# Substitutions in a minibinder against acireductone dioxygenase

Target, a eukaryotic acireductone dioxygenase: MAILQAWFMDDVPNDPQLPHQRNPKEFVSPDYLAELGVLHWKLNPEKYEDDEELEKIRADRGYNYMDLLDLCPEKVENYEQKLKNFYTEHIHADEEIRYCLEGSGYFDIRDNDDRWIRIWIKAGDLIILPAGIYHRFTLDTSNYIKLMRLFVGEPVWTAYNRPQEEHPARRNYMFNFGQKIGTPLKAH

Starting minibinder: QRPPRQDEIDAMKRAVKDSDYLYRQLQRLVAAGLNPRYRVRDSGTPYLEFREPEGNLVEVRAN

Predicted complex (target, then binder):
Amino acid sequence: MAILQAWFMDDVPNDPQLPHQRNPKEFVSPDYLAELGVLHWKLNPEKYEDDEELEKIRADRGYNYMDLLDLCPEKVENYEQKLKNFYTEHIHADEEIRYCLEGSGYFDIRDNDDRWIRIWIKAGDLIILPAGIYHRFTLDTSNYIKLMRLFVGEPVWTAYNRPQEEHPARRNYMFNFGQKIGTPLKAH
Amino acid sequence: QRPPRQDEIDAMKRAVKDSDYLYRQLQRLVAAGLNPRYRVRDSGTPYLEFREPEGNLVEVRAN
Repeated sequence: MAILQAWFMDDVPNDPQLPHQRNPKEFVSPDYLAELGVLHWKLNPEKYEDDEELEKIRADRGYNYMDLLDLCPEKVENYEQKLKNFYTEHIHADEEIRYCLEGSGYFDIRDNDDRWIRIWIKAGDLIILPAGIYHRFTLDTSNYIKLMRLFVGEPVWTAYNRPQEEHPARRNYMFNFGQKIGTPLKAH
Repeated sequence: QRPPRQDEIDAMKRAVKDSDYLYRQLQRLVAAGLNPRYRVRDSGTPYLEFREPEGNLVEVRAN
């Protein structure tokens, strides 16, 4: 029963698959993530094929598309290039819904002060990233994740690499969430 | 992966006809040119396999 773990990233430009926690560590609460538009649920991943909680989320939000994706070195051609592609900072026009069934990985998001927050997704974590939030993905050093991906209707997979300040989804994101958190470092 | 022939598409339609979800997804994937293929796991679970536009090989299952 682990709560979703997230932290502000350090600025060390080494292996992206390392935790990159600051020293001292600066954890980010689920409430802070929610102010940025990030939602999460903790589900039982062993039940994913017949899970009333999952079906309620899907019904309430209209997620009528689902697929399964395994990421690991053994199954993915050009694995290192694939990870590099996932790690390019971008937005989508639609929200991104990912449910971790096995393994683990990192979703990084930008806050309103343009700081990187790293979210550690483990088996049982279902996360929704809002349309227009800058984000990226990588695996942790376990080099394995199995994800269920959800979508409303037919998936539109297009990623728009930063900068995208004029993209309609980005403008809408900033309208809805860009003013929800104060600028704590400005209090100096 | 080459596009499936019409006879292959028709055979897949018959294989998934009892799942409204798989049938709908098969039609959508064929129409989108994503060249889906019908597979059955050793457990007997049917699914469609395709490579989505980002290049990831994925499974679509009835569950």

Every complex described here was modelled, and every binding outcome is a prediction drawn from those models rather than a measurement.

## 1. Mutant E54F

The starting design served as the first template. Its loop residue E54, here replaced by phenylalanine, lay against the target's W157 and made a backbone hydrogen bond to the target's K82.

The substitution was predicted to be deleterious, and the template was kept. The mutant could not be placed reliably on the target, so its contacts were unknown. A rigid, hydrophobic ring may have suited this loop less well than a flexible, charged side chain.

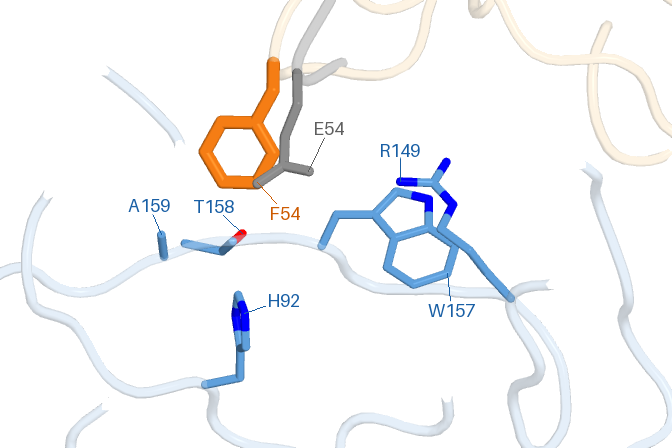
E54F near target residues H92, R149 and W157, with the old side chain in gray, the new one in orange and the target's residues in blue. Throughout, dashed lines are the polar contacts of just the one model drawn; only those that persist from model to model count as bonds in the text.

## 2. Mutant Q25I

Q25, in the binder's second helix, rested on the target's Y65 and was changed to isoleucine.

The mutant ranked about level with the template, which stayed in place. I25 made no persistent contact with the target, suggesting that the glutamine's contact with Y65 contributed little at this stage.

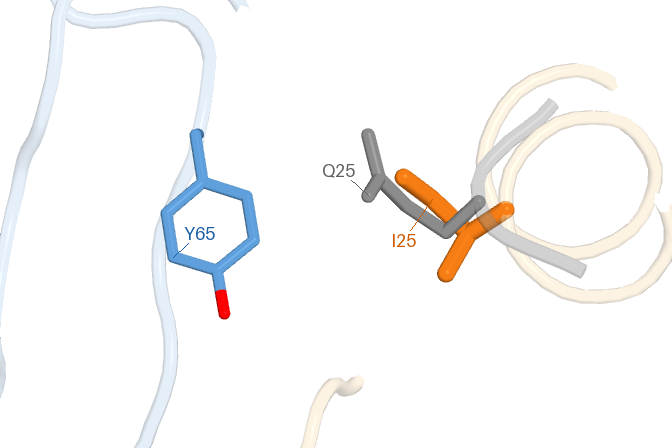
Q25I with the target's Y65.

## 3. Mutant P53L

Leucine replaced P53, a binder loop residue in contact with the target's W157.

This mutant was expected to be a weaker binder and was set aside. Modelling gave no dependable arrangement of the complex. Leucine is also hydrophobic but lacks proline's constraint on the backbone, so the cost may have come from loosening the turn between the binder's second and third strands.

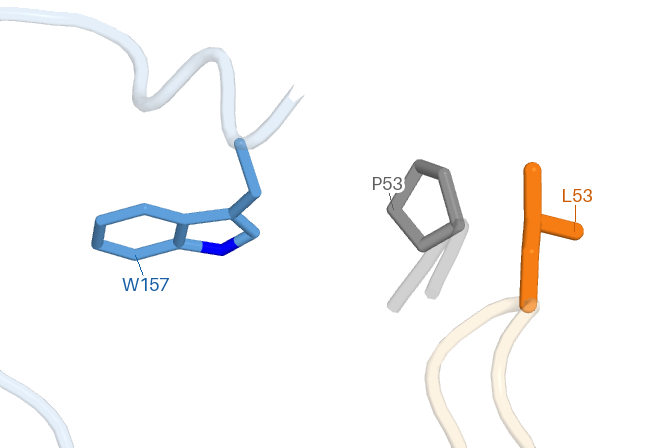
P53L with the target's W157.

## 4. Mutant V58W

V58, on the binder's third strand, sat against D67 and L69 of a target strand. It was changed to tryptophan.

The mutant ranked far lower, and the template was retained. No trustworthy binding mode emerged. Valine is compact and favors strand geometry, and the much larger indole probably could not fit where the two strands met.

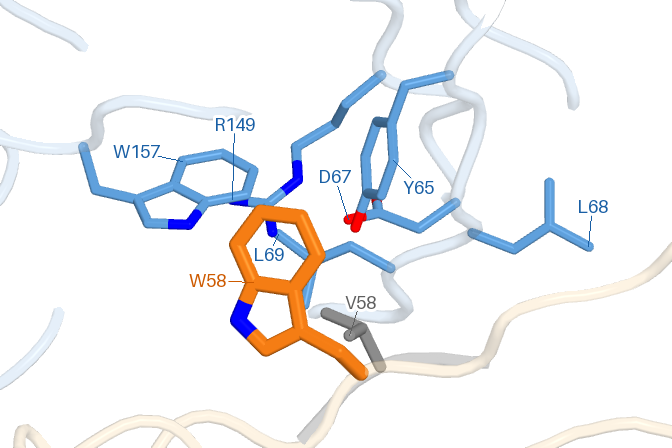
V58W laid onto the template's pose, with target residues including D67, L68 and L69.

## 5. Mutant E52D

On the binder's second strand, E52 formed a salt bridge with the target's R149 and leaned against both R149 and W157. Aspartate shortened the side chain by one methylene while keeping its charge.

The substitution was predicted to be beneficial, and the mutant became the template. D52 preserved the salt bridge and the W157 contact, while the binder's P53 came away from W157. The shorter acid may have fitted this particular template better, although the contacts showed no clear source for the gain.

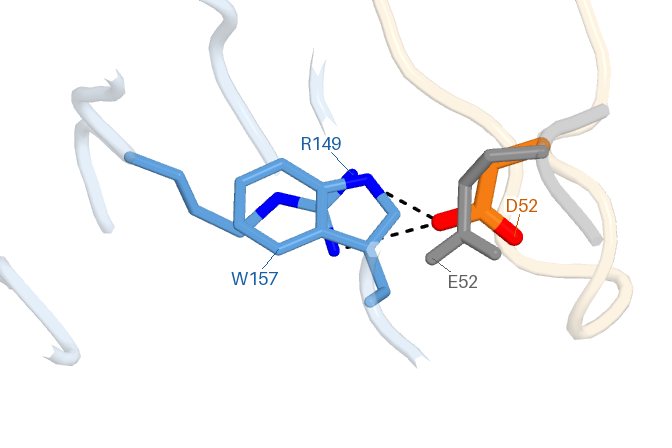
E52D with the target's R149 and W157.

## 6. Mutant R61Y

In the new template, R61, in the loop after the binder's third strand, lay against the target's E49 and M66. Tyrosine was put in its place.

A weaker binder was predicted, so E52D remained the only substitution carried forward. Y61 touched the target's L68 instead, and the binder's E59 and V60 lost their contacts with the target's L68 and D67, respectively. Removing a positive charge beside E49 probably hurt, and the ring may also have disturbed the adjoining strand.

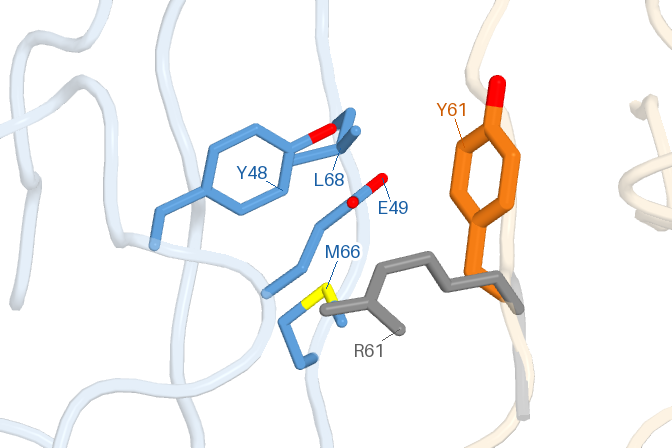
R61Y with the target's Y48, E49, M66 and L68.

## 7. Mutant F50V

F50, on the binder's second strand, only grazed the target's Y65. It was replaced by the smaller valine.

The mutant ranked far higher and was adopted as the template. V50 itself had no lasting contact with the target, but the interface shifted around it. The binder's Y21 settled against Y65, its T45 gained a hydrogen bond to the target's E49, and its R61 came to rest on the target's Y48. Packing was lost between binder D52 and target W157, binder V60 and target D67, and binder R61 and target E49. The effect was probably indirect, with a smaller, strand-favoring residue letting its neighbors seat better.

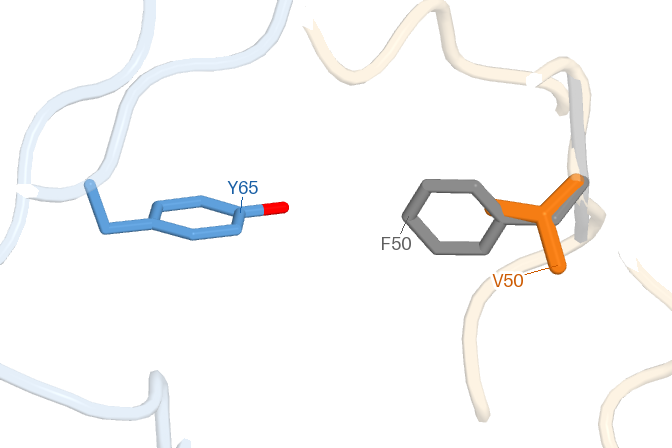
F50V with the target's Y65.

## 8. Mutant R61Y

Tyrosine was tried at binder position 61 in the template carrying F50V. Here R61 formed a salt bridge with the target's E49, a hydrogen bond to Y48 and a backbone hydrogen bond with M66, and it lay along Y48, M66 and L68.

The substitution was predicted to be deleterious and was not kept. Y61 held the backbone bond and still touched M66 and L68, but the interactions with Y48 and E49 disappeared. The binder's Y21 and Q25 both left the target's Y65, and Y21 moved its hydrogen bond from the backbone of M66 to that of N64. In both templates, ring packing apparently could not replace a long, positive side chain reaching toward E49.

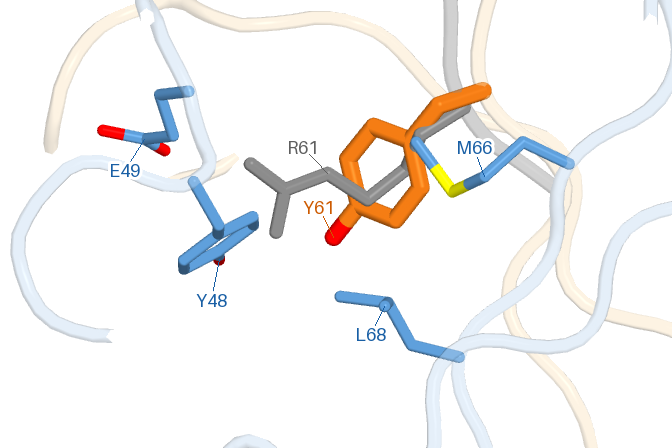
R61Y with target residues Y48, E49, M66 and L68.

## 9. Mutant A62D

A62, near the binder's C-terminus, made a backbone hydrogen bond to R58 in a target helix. It was changed to aspartate.

The predicted effect was neutral, leaving the template unchanged. D62 only brushed the target's R58 and M66, with neither the original hydrogen bond nor a salt bridge. This side chain probably lay too far out for its charge to matter.

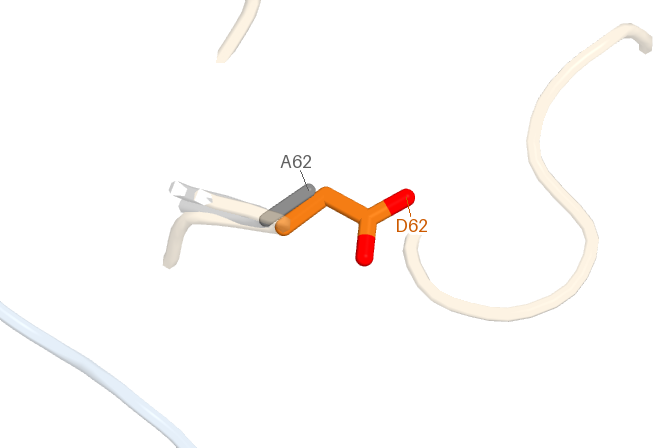
A62D, with no target residue close enough to be drawn.

## 10. Mutant Y21F

Y21, in the binder's second helix, lay against the target's Y65 and hydrogen-bonded to the backbone of M66. Phenylalanine removed only its hydroxyl.

This mutant was expected to be a stronger binder and became the template, now carrying Y21F, F50V and E52D. F21 gave up the hydrogen bond but stayed on Y65. The binder's R61 traded packing against the target's M66 for packing against E49, and its N63 lost a hydrogen bond to the E49 backbone. The ring seemed to be the useful part of the residue, and the hydroxyl's bond may not have repaid the cost of shedding water.

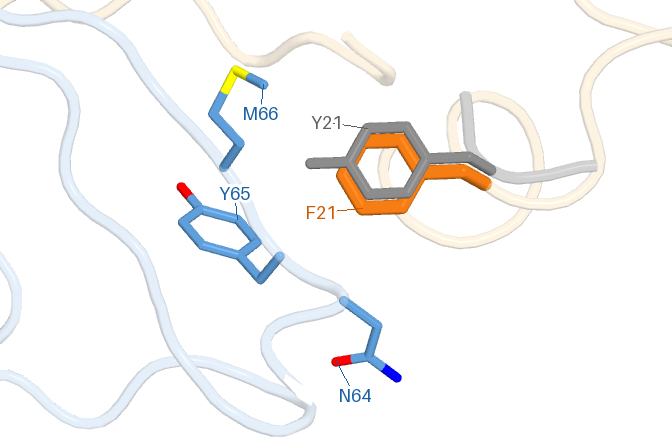
Y21F with the target's N64, Y65 and M66.

## 11. Mutant G55Q

G55, at the start of the binder's third strand, made only marginal contact with the target's K82. Glutamine added a polar side chain there.

The mutant ranked much the same as the template and was not adopted. Q55 was just as loosely associated with K82, which suggested that the position had room for a side chain but offered this one little to engage.

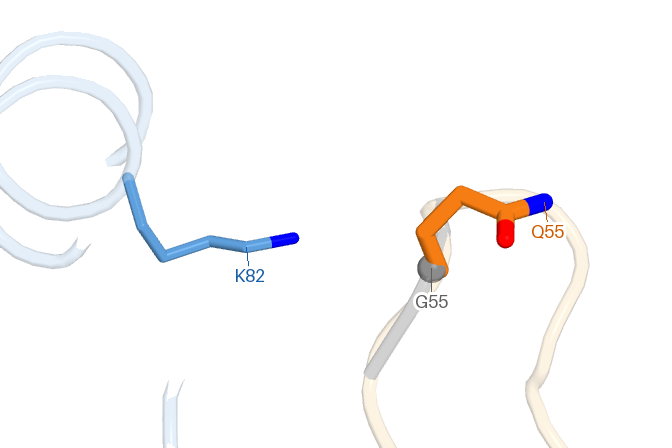
G55Q with the target's K82.

## 12. Mutant D52E

The binder's D52, whose remaining contact was the salt bridge with the target's R149, was returned to glutamate.

The reversal was predicted to be neutral, and D52 stayed in the template. E52 formed the same salt bridge. The earlier advantage of aspartate therefore seemed to depend on its surroundings, since with F50V and Y21F present either acid served.

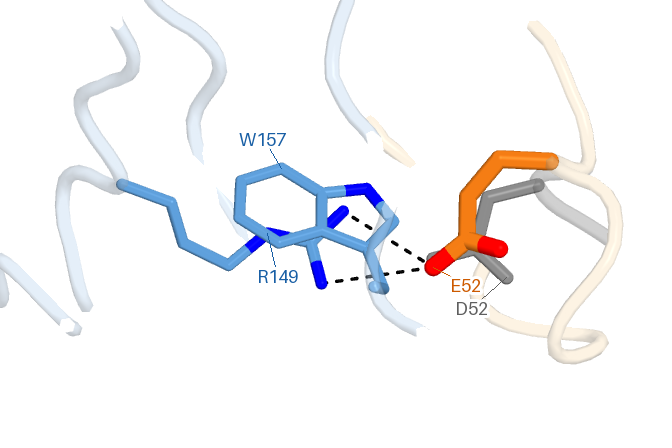
D52E with the target's R149 and W157.

## 13. Mutant V60A

V60, on the binder's third strand, contacted the ring of the target's Y65. It was trimmed to alanine.

The substitution was predicted to be strongly deleterious and was dropped. The model no longer settled on a credible complex. Losing valine's two methyl groups probably left a gap against Y65, and alanine's lower preference for strands may have added to the cost.

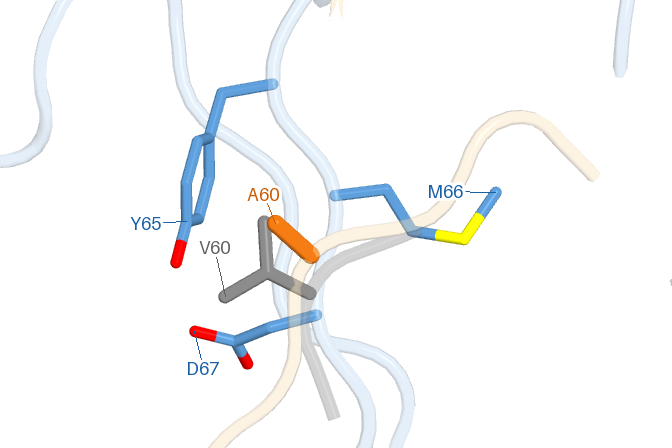
V60A laid onto the template's pose, with the target's Y65, M66 and D67.

## 14. Mutant T45H

Histidine replaced T45, which hydrogen-bonded to the target's E49 from the binder's second strand.

The ranking was essentially unchanged, and T45 was retained. H45 rested against E49 without the hydrogen bond, while the binder's N63 regained its bond to the E49 backbone. These changes may have offset each other, or the threonine's bond may have been worth little.

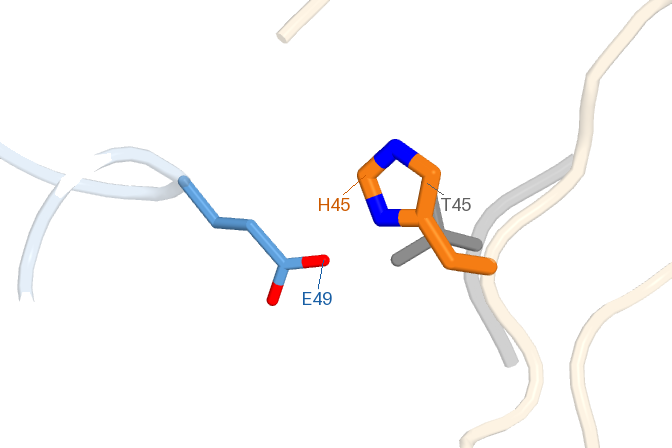
T45H with the target's E49.

## 15. Mutant Q25Y

The binder's Q25, still resting on the target's Y65, was changed to tyrosine.

A much weaker binder was predicted, and the template stood. Y25 reached beyond Y65 to the target's E154 and P155. The binder's R28 lost its contact with P155 but gained a salt bridge with E154. Farther away, binder T45 lost its hydrogen bond to target E49, and binder R61 shifted its packing from target Y48 to M66. Because isoleucine had been tolerated here, the likely problem was the ring's bulk, which may have wedged the binder out of position despite the added contacts.

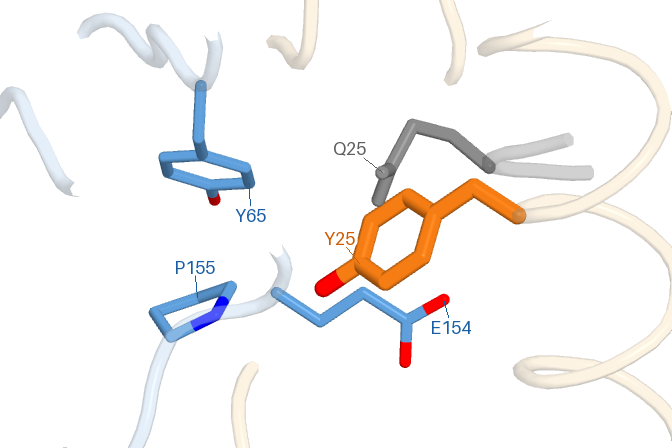
Q25Y with the target's Y65, E154 and P155.

## 16. Mutant V58G

Glycine removed the side chain of the binder's V58, which still sat against the target's D67 and L69.

The mutant ranked far below the template and was discarded. Its position on the target was too uncertain to assign contacts. Glycine probably both emptied the packing site and made the strand more flexible. Taken with V58W, this pointed to a need for a side chain of about valine's size.

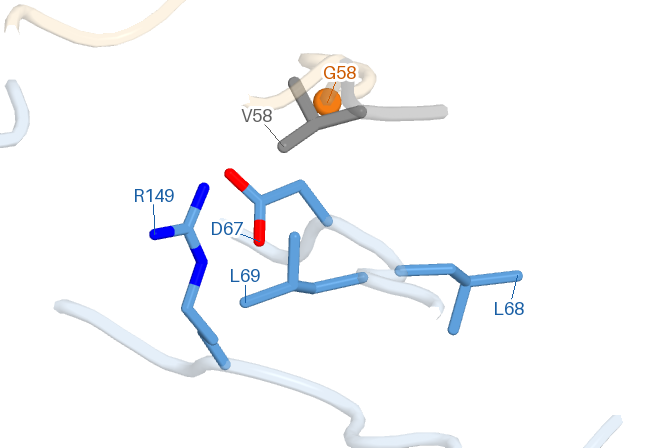
V58G with the target's D67, L68, L69 and R149.

## 17. Mutant A62R

Arginine replaced the binder's A62, whose backbone was hydrogen-bonded to the target's R58.

No appreciable change in binding was predicted, and the template was kept. R62 maintained the backbone bond, while the binder's R61 picked up contact with the target's M66 and its N63 bonded to the backbone of the target's E49. With both charges tolerated, the side chain at position 62 appeared to matter little.

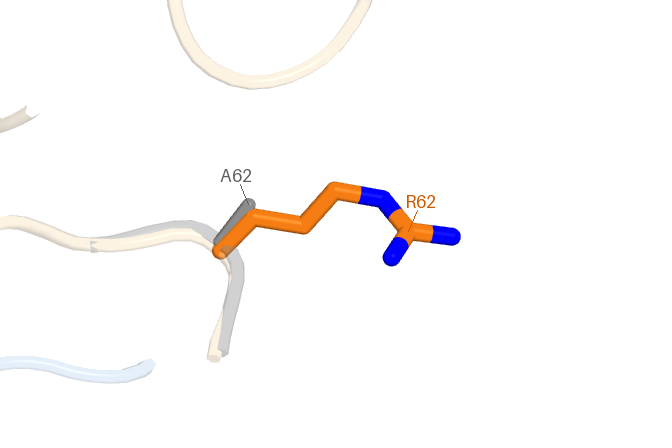
A62R, with no target residue near enough to be shown.

## 18. Mutant E59I

E59, on the binder's third strand, paired with the target's L68 through a backbone hydrogen bond and also lay against that residue. It was changed to isoleucine.

This mutant was expected to be a far weaker binder and was not carried forward. I59 kept the backbone bond but lost the packing against L68. The binder's R41 moved away from the target's like-charged K146 and formed a salt bridge with E49. Meanwhile, binder T45 lost its bond to E49, and binder R61 shifted its packing from target Y48 to M66. Removing the acid may have rearranged the charged side chains nearby, though the contacts did not fully explain so large a drop.

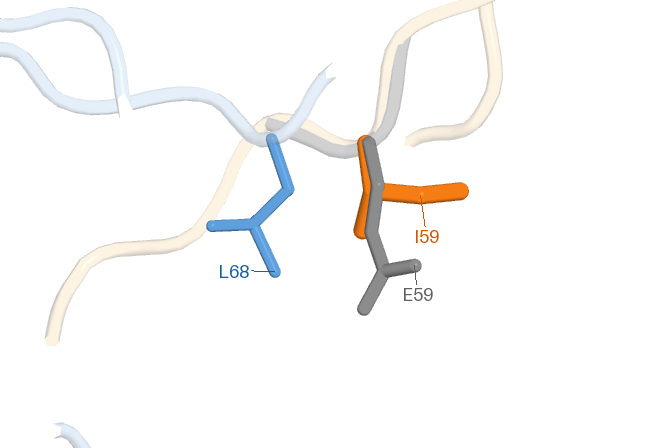
E59I with the target's L68.

## The best design

The best design combined Y21F, F50V and E52D. It ranked far higher than the starting design, and its interface was modelled with confidence.

Final minibinder: QRPPRQDEIDAMKRAVKDSDFLYRQLQRLVAAGLNPRYRVRDSGTPYLEVRDPEGNLVEVRAN

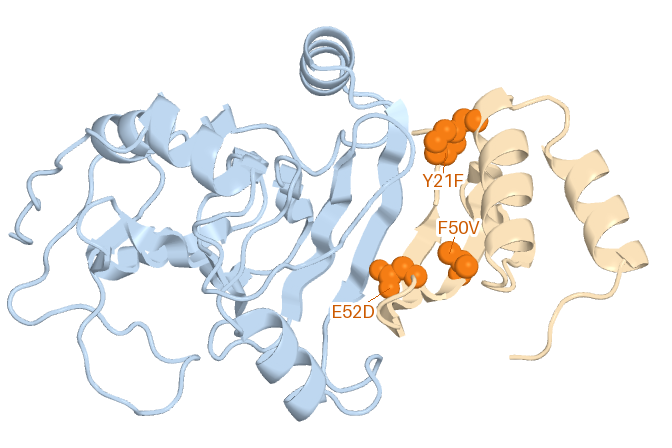
The whole final complex, with the target in pale blue, the binder in pale orange and the side chains that differ from the start as orange spheres.

## What the predictions favored for this target

The predictions favored a binder strand running along the target's Y65 to L69, held by backbone hydrogen bonds from binder E59 to L68 and from binder R61 to M66. The side chains on this stretch mattered too. Valine suited position 58, against the target's D67 and L69, and position 60, against Y65. Glutamate was strongly preferred to isoleucine at 59, and arginine was preferred to tyrosine at 61, where it engaged the target's Y48 and E49.

Around the target's Y65, the models favored phenylalanine over tyrosine at binder position 21, a moderately sized residue at 25, and valine over phenylalanine at 50. The last of these gave the largest predicted gain without a steady contact of its own. An acid at binder position 52 paired with the target's R149, and either length served in the final design. The adjoining loop did better with P53 and E54, while positions 45, 55 and 62 tolerated the substitutions tried.

The predictions argued against large aromatic replacements at binder positions 25, 54, 58 and 61, and against shrinking either valine on the pairing strand. Added contacts did not reliably raise the ranking, and every gain came from making a side chain smaller.